# Mutating an antibody against a single-stranded DNA-binding protein

The target is a single-stranded DNA-binding protein from Actinomycetes: MTDSTITVRGWLGADVQLRAAAGVPVASFRLACTPRRFNRRTETWSDGLTQWYTVSAWRGLADNCAASLRRGDPVVVHGRLEARTYVNANGVEVLSLEIDALHVGHDLSRGTTVFTRAPRSEPDTAASEAATPEAAA

The starting antibody Fv, with its heavy chain (HC) and light chain (LC) each numbered sequentially: VH: QVQLQESGPGLVKPSQTLSLTCSFSGFSIDTIGVIVGWIRQPSGKGLEWLAYIFFDDFKFLNPSLKSRLTISKDTSKNQVSLKITSVTAADTAVYFCAREYWGPLDYWGQGTLVTVSS VL: DIQMTQSTSSLSASVGDRVTITCRASQRIYNFLAWYQQKPGKAVKLLIYYASLLQSGVPSRFSGSGSGTDYTLTISSLQQEDFATYFCQQTLTPPLTFGQGTKLEIK

A model of the two together, with the target as the first chain:
Amino acid sequence: MTDSTITVRGWLGADVQLRAAAGVPVASFRLACTPRRFNRRTETWSDGLTQWYTVSAWRGLADNCAASLRRGDPVVVHGRLEARTYVNANGVEVLSLEIDALHVGHDLSRGTTVFTRAPRSEPDTAASEAATPEAAA
Amino acid sequence: QVQLQESGPGLVKPSQTLSLTCSFSGFSIDTIGVIVGWIRQPSGKGLEWLAYIFFDDFKFLNPSLKSRLTISKDTSKNQVSLKITSVTAADTAVYFCAREYWGPLDYWGQGTLVTVSS
Amino acid sequence: DIQMTQSTSSLSASVGDRVTITCRASQRIYNFLAWYQQKPGKAVKLLIYYASLLQSGVPSRFSGSGSGTDYTLTISSLQQEDFATYFCQQTLTPPLTFGQGTKLEIK
């Protein structure tokens, strides 16, 4: 099956929720994208319908999102897009647009941020499988 | 209908490689939030988690067995495979595959017995 | 590693009994605990997740409770089909360890 990828800009609808799945951190947040529409009759711009995405970030990205993002923050998200349907608490079938995030960043066209470098973490499982450079030089 | 089924050799000689296949239907391993895992149970004993493979191909192996385990997925065949190298009698067990979907292991296969015997 | 202990390996009971099975973690697991039912020749069945949430399709006579390190599975009125082995599992951090199981037998 061919994966769809997407890059979207939007605003966090609420604070990031951090949880664990299979003992691995995962963060989720709602992303609101409100496209602008041009009204040809009035020659004015207005907001279109807000499109909502559920963004999931895993492992190290999850921790970084939870530490960095707040409700209302402007972000750019790039990742794999899937549509999922589920039945909500009221018995209604709902379409959910979900992004498995590969990259998340603050949208600097809409503000500034202070970058803190993540501590380098030696992977518990990955280092033994690949040629790792010695701490030479 | 989510279903998983294990297949394996039944009998393996010591020092050989044990190869197991989990065939499943009703979901794709590539769906966001899907994780497939392998669990084993020696006769009359508890369950031991072996390995997970995630929808994004991230793999997490039980550290006590890590050097002997290989897990992989084949999305087009709806299969997940596990290999255990250098088997001994301690590897005799019923082997299960099971799925997580945004939660704990909600669907399991019926299990397949593998006996390591000289 | 987080060790999971089910102090009772076997429990005898009769149909209609209230049955309690306990599980203890070696450290706090913050309700990241699941309960499973195992019968010979059948697929393992998830009963309870996040310590107290009932899996879809599981009869309401099953319930889970507890916090910190101490967790409990309760069957409020035992039925014939409930004779099985029950396992807990911590789902907080790898390795995702299981309890050794509690076999529920006919008295």

Every structure and binding outcome here is a computed prediction, not a measurement.

## Round 1: HC Ile35Leu

Q: HC Ile35, in CDR-H1, grazes target Ala22. Is the Ile35Leu variant predicted to bind more strongly?

A: No, it appears to bind far more weakly, so the starting design remains the baseline. The variant has no reliable pose. Leucine and isoleucine are the same size, which suggests that branching matters here.

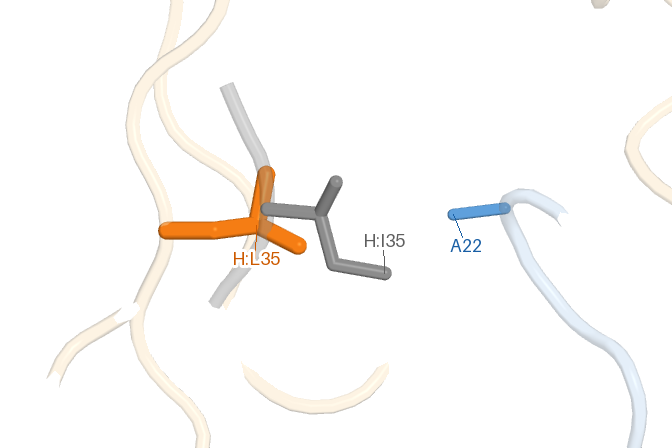
HC Ile35Leu near target Ala22, with the old side chain gray, the new one orange and the target blue. Here and below, any dashes link polar atoms that lie close in one sampled model; the text counts only contacts that most of the models share.

## Round 2: HC Ile32Phe

Q: HC Ile32, in CDR-H1, rests against target Glu82 and Asp100. True or false: Ile32Phe is predicted to bind less tightly than the baseline.

A: True, by a wide margin, and the mutation is dropped. No dependable binding arrangement emerges, perhaps because a rigid ring cannot fit where isoleucine does.

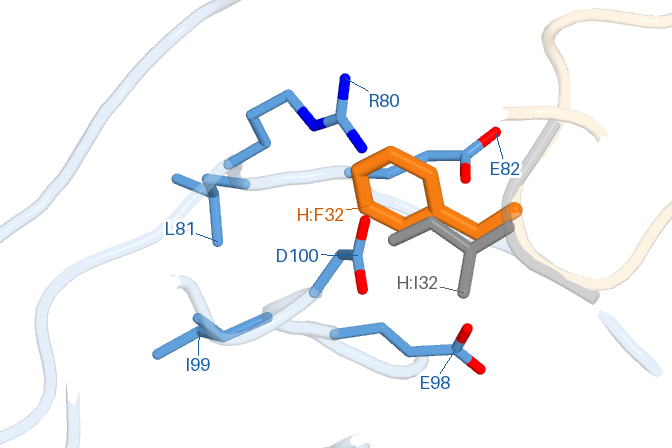
HC Ile32Phe among target Arg80, Glu82, Glu98 and Asp100.

## Round 3: HC Phe55Trp

Q: HC Phe55, in CDR-H2, lies against target Trp58 and Asp100. How does Phe55Trp change predicted affinity?

A: It probably lowers it sharply, so phenylalanine stays. The variant cannot be placed with confidence. Tryptophan is still aromatic, but its double ring may be too large.

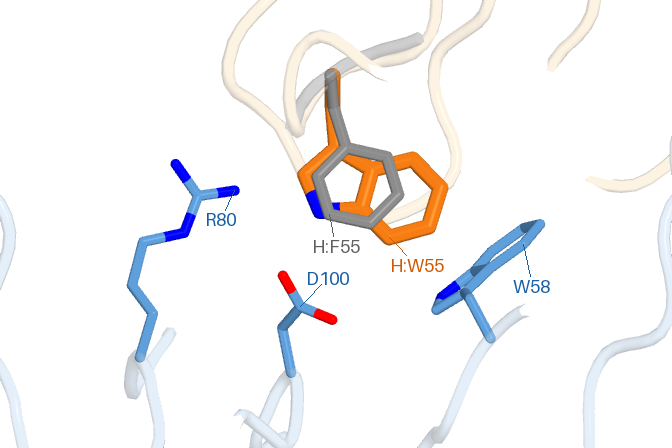
HC Phe55Trp laid onto the earlier pose, with target Trp58, Arg80 and Asp100.

## Round 4: HC Asp56Trp

Q: HC Asp56, in CDR-H2, forms a salt bridge with target Arg59 but sits near the like charge of target Asp100. Is Asp56Trp a predicted improvement on the baseline?

A: No, it is a large step backward and is discarded. The pose is uncertain, but losing the salt bridge, adding bulk or both could be responsible.

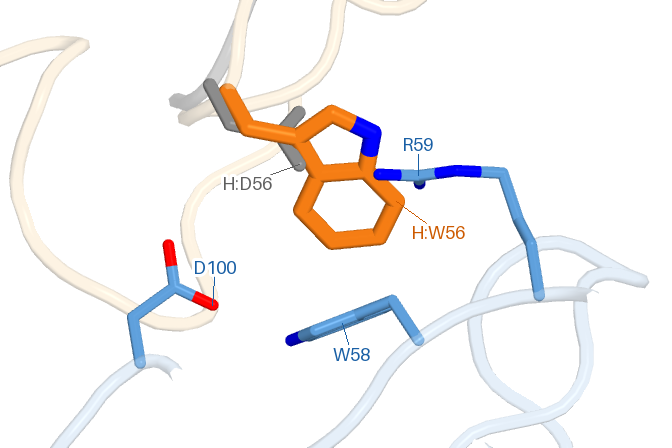
HC Asp56Trp laid onto the earlier pose, with target Trp58, Arg59 and Asp100.

## Round 5: LC Phe32Tyr

Q: LC Phe32, in CDR-L1, contacts target Ala20. Is there any binding benefit from Phe32Tyr?

A: Yes, a large predicted benefit, and this variant becomes the baseline. Tyrosine nestles against target Arg19, Ala20 and Pro133 and hydrogen-bonds to the Ala20 backbone. The added hydroxyl likely anchors a ring that previously offered only nonpolar contact.

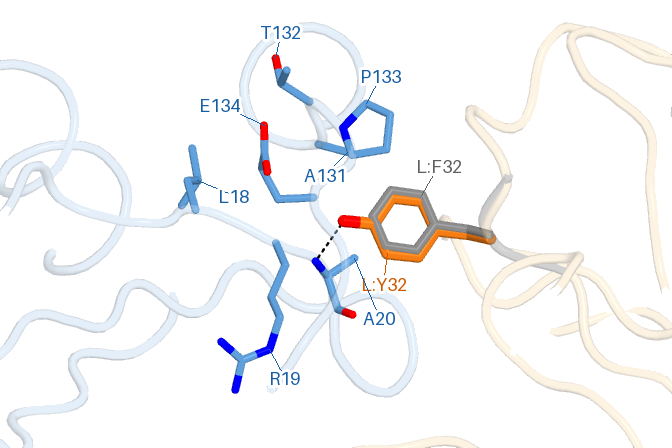
LC Phe32Tyr near target Arg19, Ala20 and Pro133, with the old binder laid onto the new pose.

## Round 6: HC Asp30Asn

Q: HC Asp30, in CDR-H1, hydrogen-bonds through its backbone to target Arg80. Is the Asp30Asn variant predicted to bind more strongly?

A: No, it appears comparable, and the baseline stands. Asparagine keeps the bond and adds contact with target Met1. A backbone bond needs no side-chain charge, which may explain the tolerance.

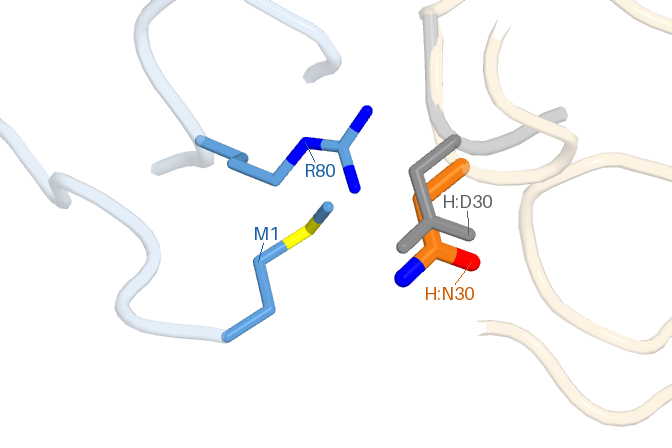
HC Asp30Asn with target Met1 and Arg80.

## Round 7: HC Glu100Asp

Q: HC Glu100, in CDR-H3, sits against target Ala22. True or false: Glu100Asp is predicted to bind less tightly than the baseline.

A: False; predicted binding is roughly equal, and glutamate stays. The shorter aspartate hardly reaches Ala22, the pose shifts, and the backbone of HC Trp102 gains a hydrogen bond to target Arg19. The loss and gain may cancel.

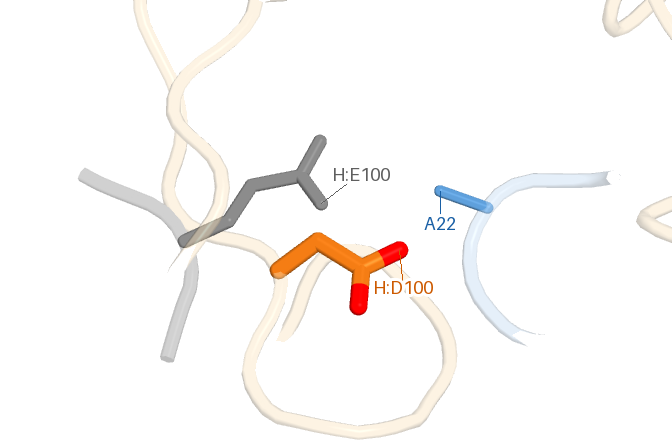
HC Glu100Asp beside target Ala22.

## Round 8: HC Asp56Asn

Q: HC Asp56 pairs with the positive charge of target Arg59, close to target Asp100. How does Asp56Asn change predicted affinity?

A: It probably lowers it greatly, so aspartate stays. No trustworthy pose emerges. Asparagine is nearly the same size but neutral, so this result and round 4 together suggest that the salt bridge outweighs any repulsion from Asp100.

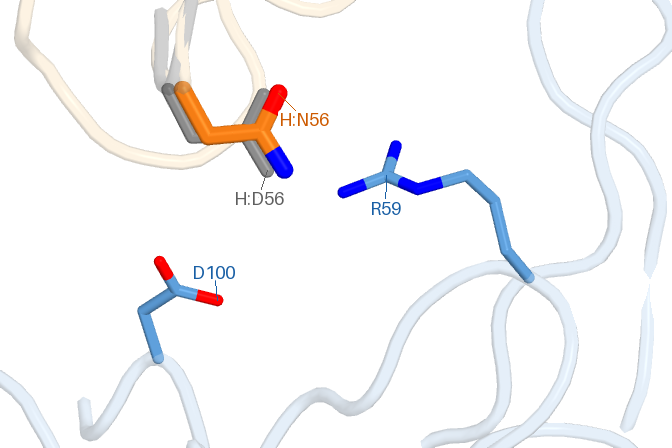
HC Asp56Asn laid onto the earlier pose, with target Arg59 and Asp100.

## Round 9: LC Tyr30Lys

Q: LC Tyr30, in CDR-L1, leans on target Pro133. Would Tyr30Lys be expected to improve on the baseline?

A: No, the two are predicted to be about level, and tyrosine is retained. Lysine makes no lasting contact with the target, so the ring's contact with this loop proline seems to contribute little.

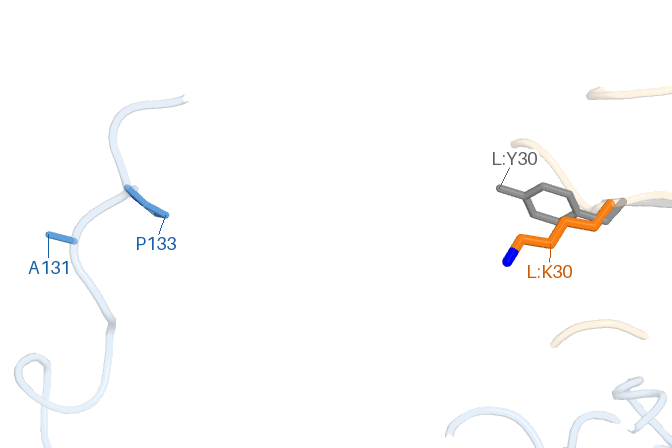
LC Tyr30Lys with target Ala131 and Pro133.

## Round 10: HC Phe60Gln

Q: HC Phe60, in CDR-H2, presses against target Val24. Does Phe60Gln bring any binding benefit?

A: Yes, a predicted benefit, and it joins LC Phe32Tyr in the baseline. Glutamine only brushes target Ala22, Gly23 and Val24, so the contacts do not explain the gain. Possibly a flexible, polar side chain is easier to accommodate beside this loop.

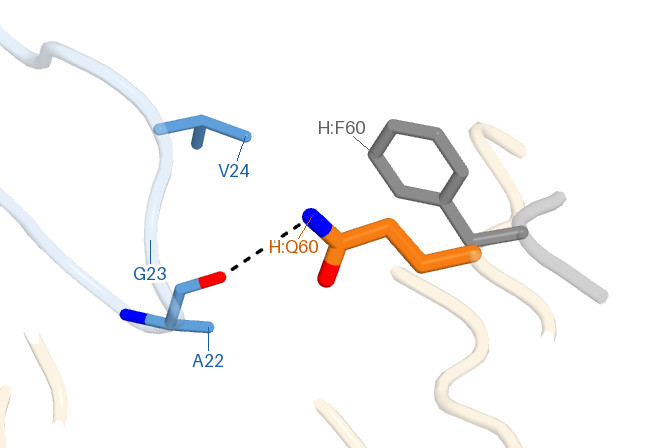
HC Phe60Gln beside target Ala22, Gly23 and Val24.

## Round 11: HC Phe55Trp

Q: In the updated baseline, HC Phe55 still meets target Trp58 and Asp100. Is Phe55Trp predicted to bind more strongly in this setting?

A: No, it again appears to bind far more weakly and is rejected. This time tryptophan keeps both contacts and hydrogen-bonds to target Asp100. HC Ile32 also gains contact with target Arg80, and HC Asp56 is no longer close to Asp100. These changes look favorable and leave the loss unexplained: extra contacts do not guarantee a better design.

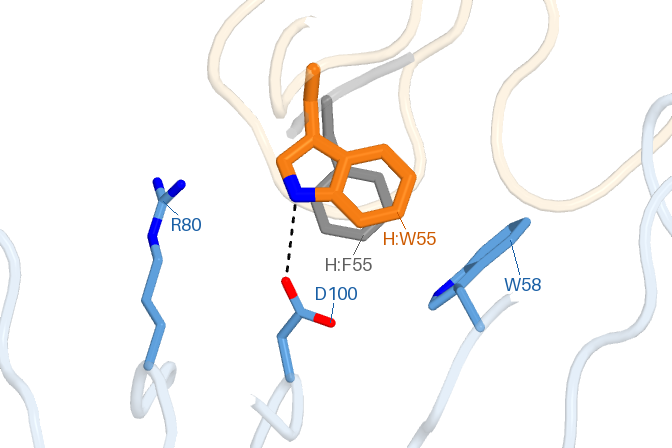
HC Phe55Trp with target Trp58, Arg80 and Asp100.

## Round 12: LC Leu92Tyr

Q: LC Leu92, in CDR-L3, skims target Ala20 and Gly23. True or false: Leu92Tyr is expected to bind less tightly than the baseline.

A: False; computed binding is about the same, and leucine remains. Tyrosine reaches target Pro133, but as in round 9, touching that proline seems to matter little.

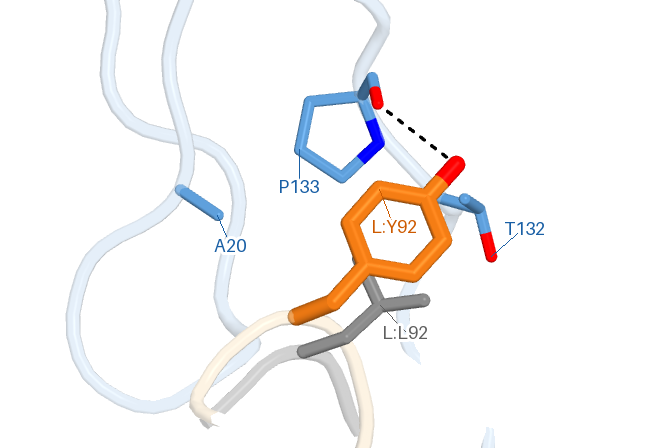
LC Leu92Tyr with target Ala20, Thr132 and Pro133.

## Round 13: HC Phe55Ala

Q: The ring of HC Phe55 contacts target Trp58 and Asp100. How does Phe55Ala, which leaves just a methyl group, change predicted affinity?

A: It probably lowers it steeply, and the baseline is unchanged. The model finds no convincing pose. Removing the ring likely costs important aromatic packing against Trp58.

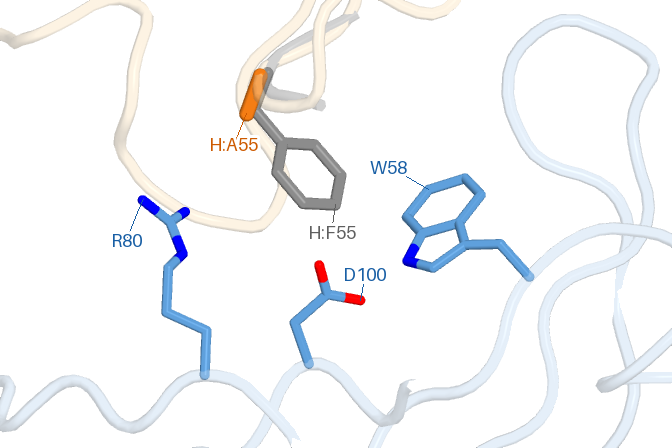
HC Phe55Ala laid onto the earlier pose, with target Trp58, Arg80 and Asp100.

## Round 14: HC Phe55Ser

Q: HC Phe55Ser puts a small polar side chain where the ring meets target Trp58 and Asp100. Is it predicted to be an improvement?

A: No, it is a major step backward, and phenylalanine stays. The pose is again unreliable. A hydroxyl apparently cannot substitute for the ring's broad nonpolar surface.

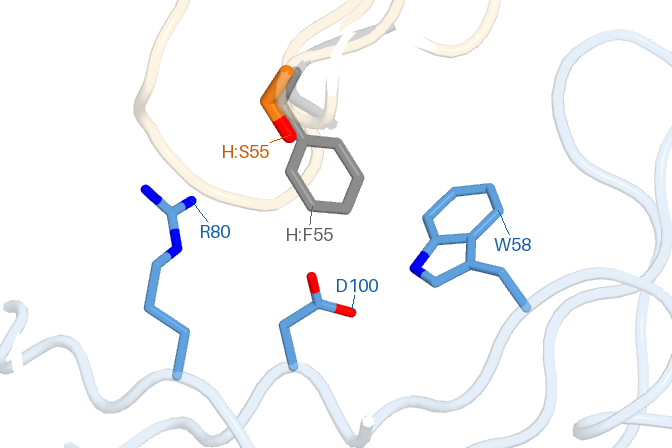
HC Phe55Ser laid onto the earlier pose, with target Trp58, Arg80 and Asp100.

## Round 15: HC Ile35Val

Q: HC Ile35 makes only glancing contact with target Ala22. Any binding benefit from Ile35Val?

A: Yes, a predicted benefit, and the mutation enters the baseline. Valine and HC Phe54 both settle against Ala22, and HC Glu100 hydrogen-bonds to that alanine's backbone. The HC Trp102 backbone gains a hydrogen bond to target Arg19, while one between the backbones of LC Thr91 and target Gly23 is lost.

Valine is a carbon smaller than isoleucine and, unlike leucine, keeps the branch next to the backbone. That compact shape may let the target loop seat more snugly.

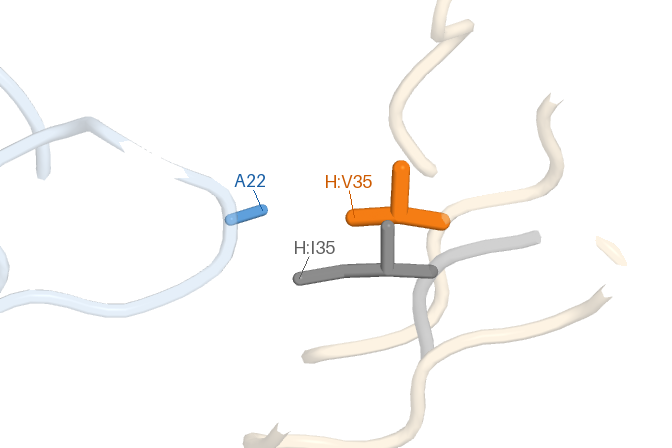
HC Ile35Val beside target Ala22.

## Round 16: HC Asp30Asn

Q: The HC Asp30 backbone still hydrogen-bonds to target Arg80. Is Asp30Asn predicted to strengthen binding on this baseline?

A: No, it appears comparable, so aspartate is kept. The backbone bond persists, again suggesting that the charge here is dispensable.

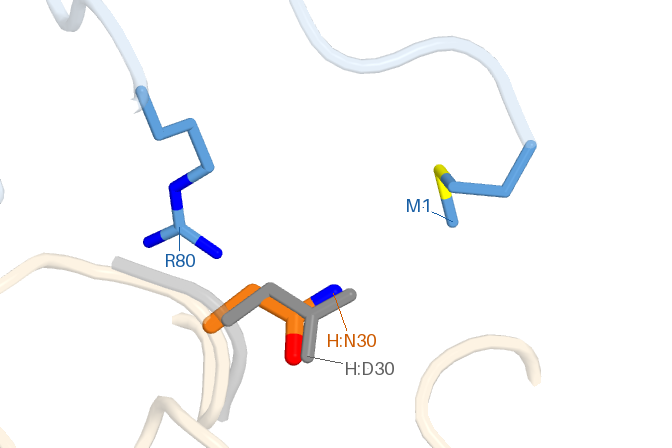
HC Asp30Asn near target Met1 and Arg80.

## What this target wants from a binder

The best design carries LC Phe32Tyr, HC Phe60Gln and HC Ile35Val. It has a confidently modeled interface and is predicted to bind far better than the start.

Its sequence: VH: QVQLQESGPGLVKPSQTLSLTCSFSGFSIDTIGVVVGWIRQPSGKGLEWLAYIFFDDFKQLNPSLKSRLTISKDTSKNQVSLKITSVTAADTAVYFCAREYWGPLDYWGQGTLVTVSS VL: DIQMTQSTSSLSASVGDRVTITCRASQRIYNYLAWYQQKPGKAVKLLIYYASLLQSGVPSRFSGSGSGTDYTLTISSLQQEDFATYFCQQTLTPPLTFGQGTKLEIK

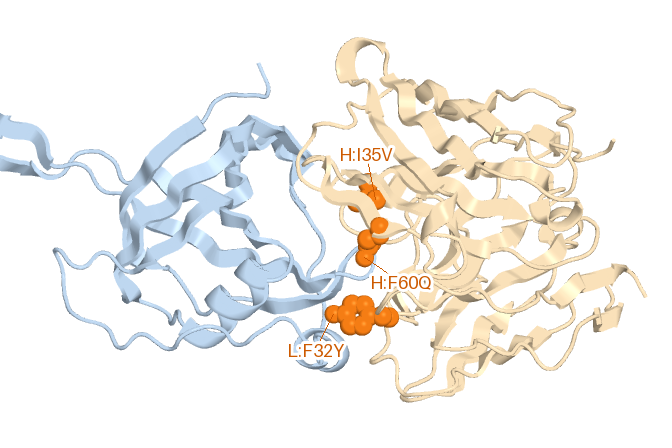
The whole final complex, with the target pale blue, the binder pale orange and the side chains that differ from the start as orange spheres.

The predictions favor a close fit around target residues Arg19 to Val24. Target Ala22 is central, surrounded by HC Val35, Tyr52, Phe54 and Glu100, while LC Pro94 rests on target Gly23. Alanine's side chain cannot hydrogen-bond, but its backbone can: LC Tyr32 bonds to that of target Ala20, and HC Glu100 to that of Ala22. The preferred choices here are a hydroxyl-bearing ring at LC 32, a small beta-branched residue at HC 35, and glutamine over phenylalanine at HC 60.

Around target Trp58 and Arg59, the predictions favor aromatic packing and a complementary charge. HC Phe54, Phe55 and Trp102 flank Trp58, while HC Asp56 forms a salt bridge with Arg59 and HC Phe58 lies against it. Nearby, aliphatic HC Ile32 fits against target Glu82, Glu98 and Asp100.

The predictions argue against removing the negative charge at HC 56, enlarging or shrinking HC Phe55, and placing phenylalanine at HC 32 or leucine at HC 35. The mutations tried at HC 30, HC 100, LC 30 and LC 92 make little predicted difference, and pursuing target Pro133 appears to offer little reward.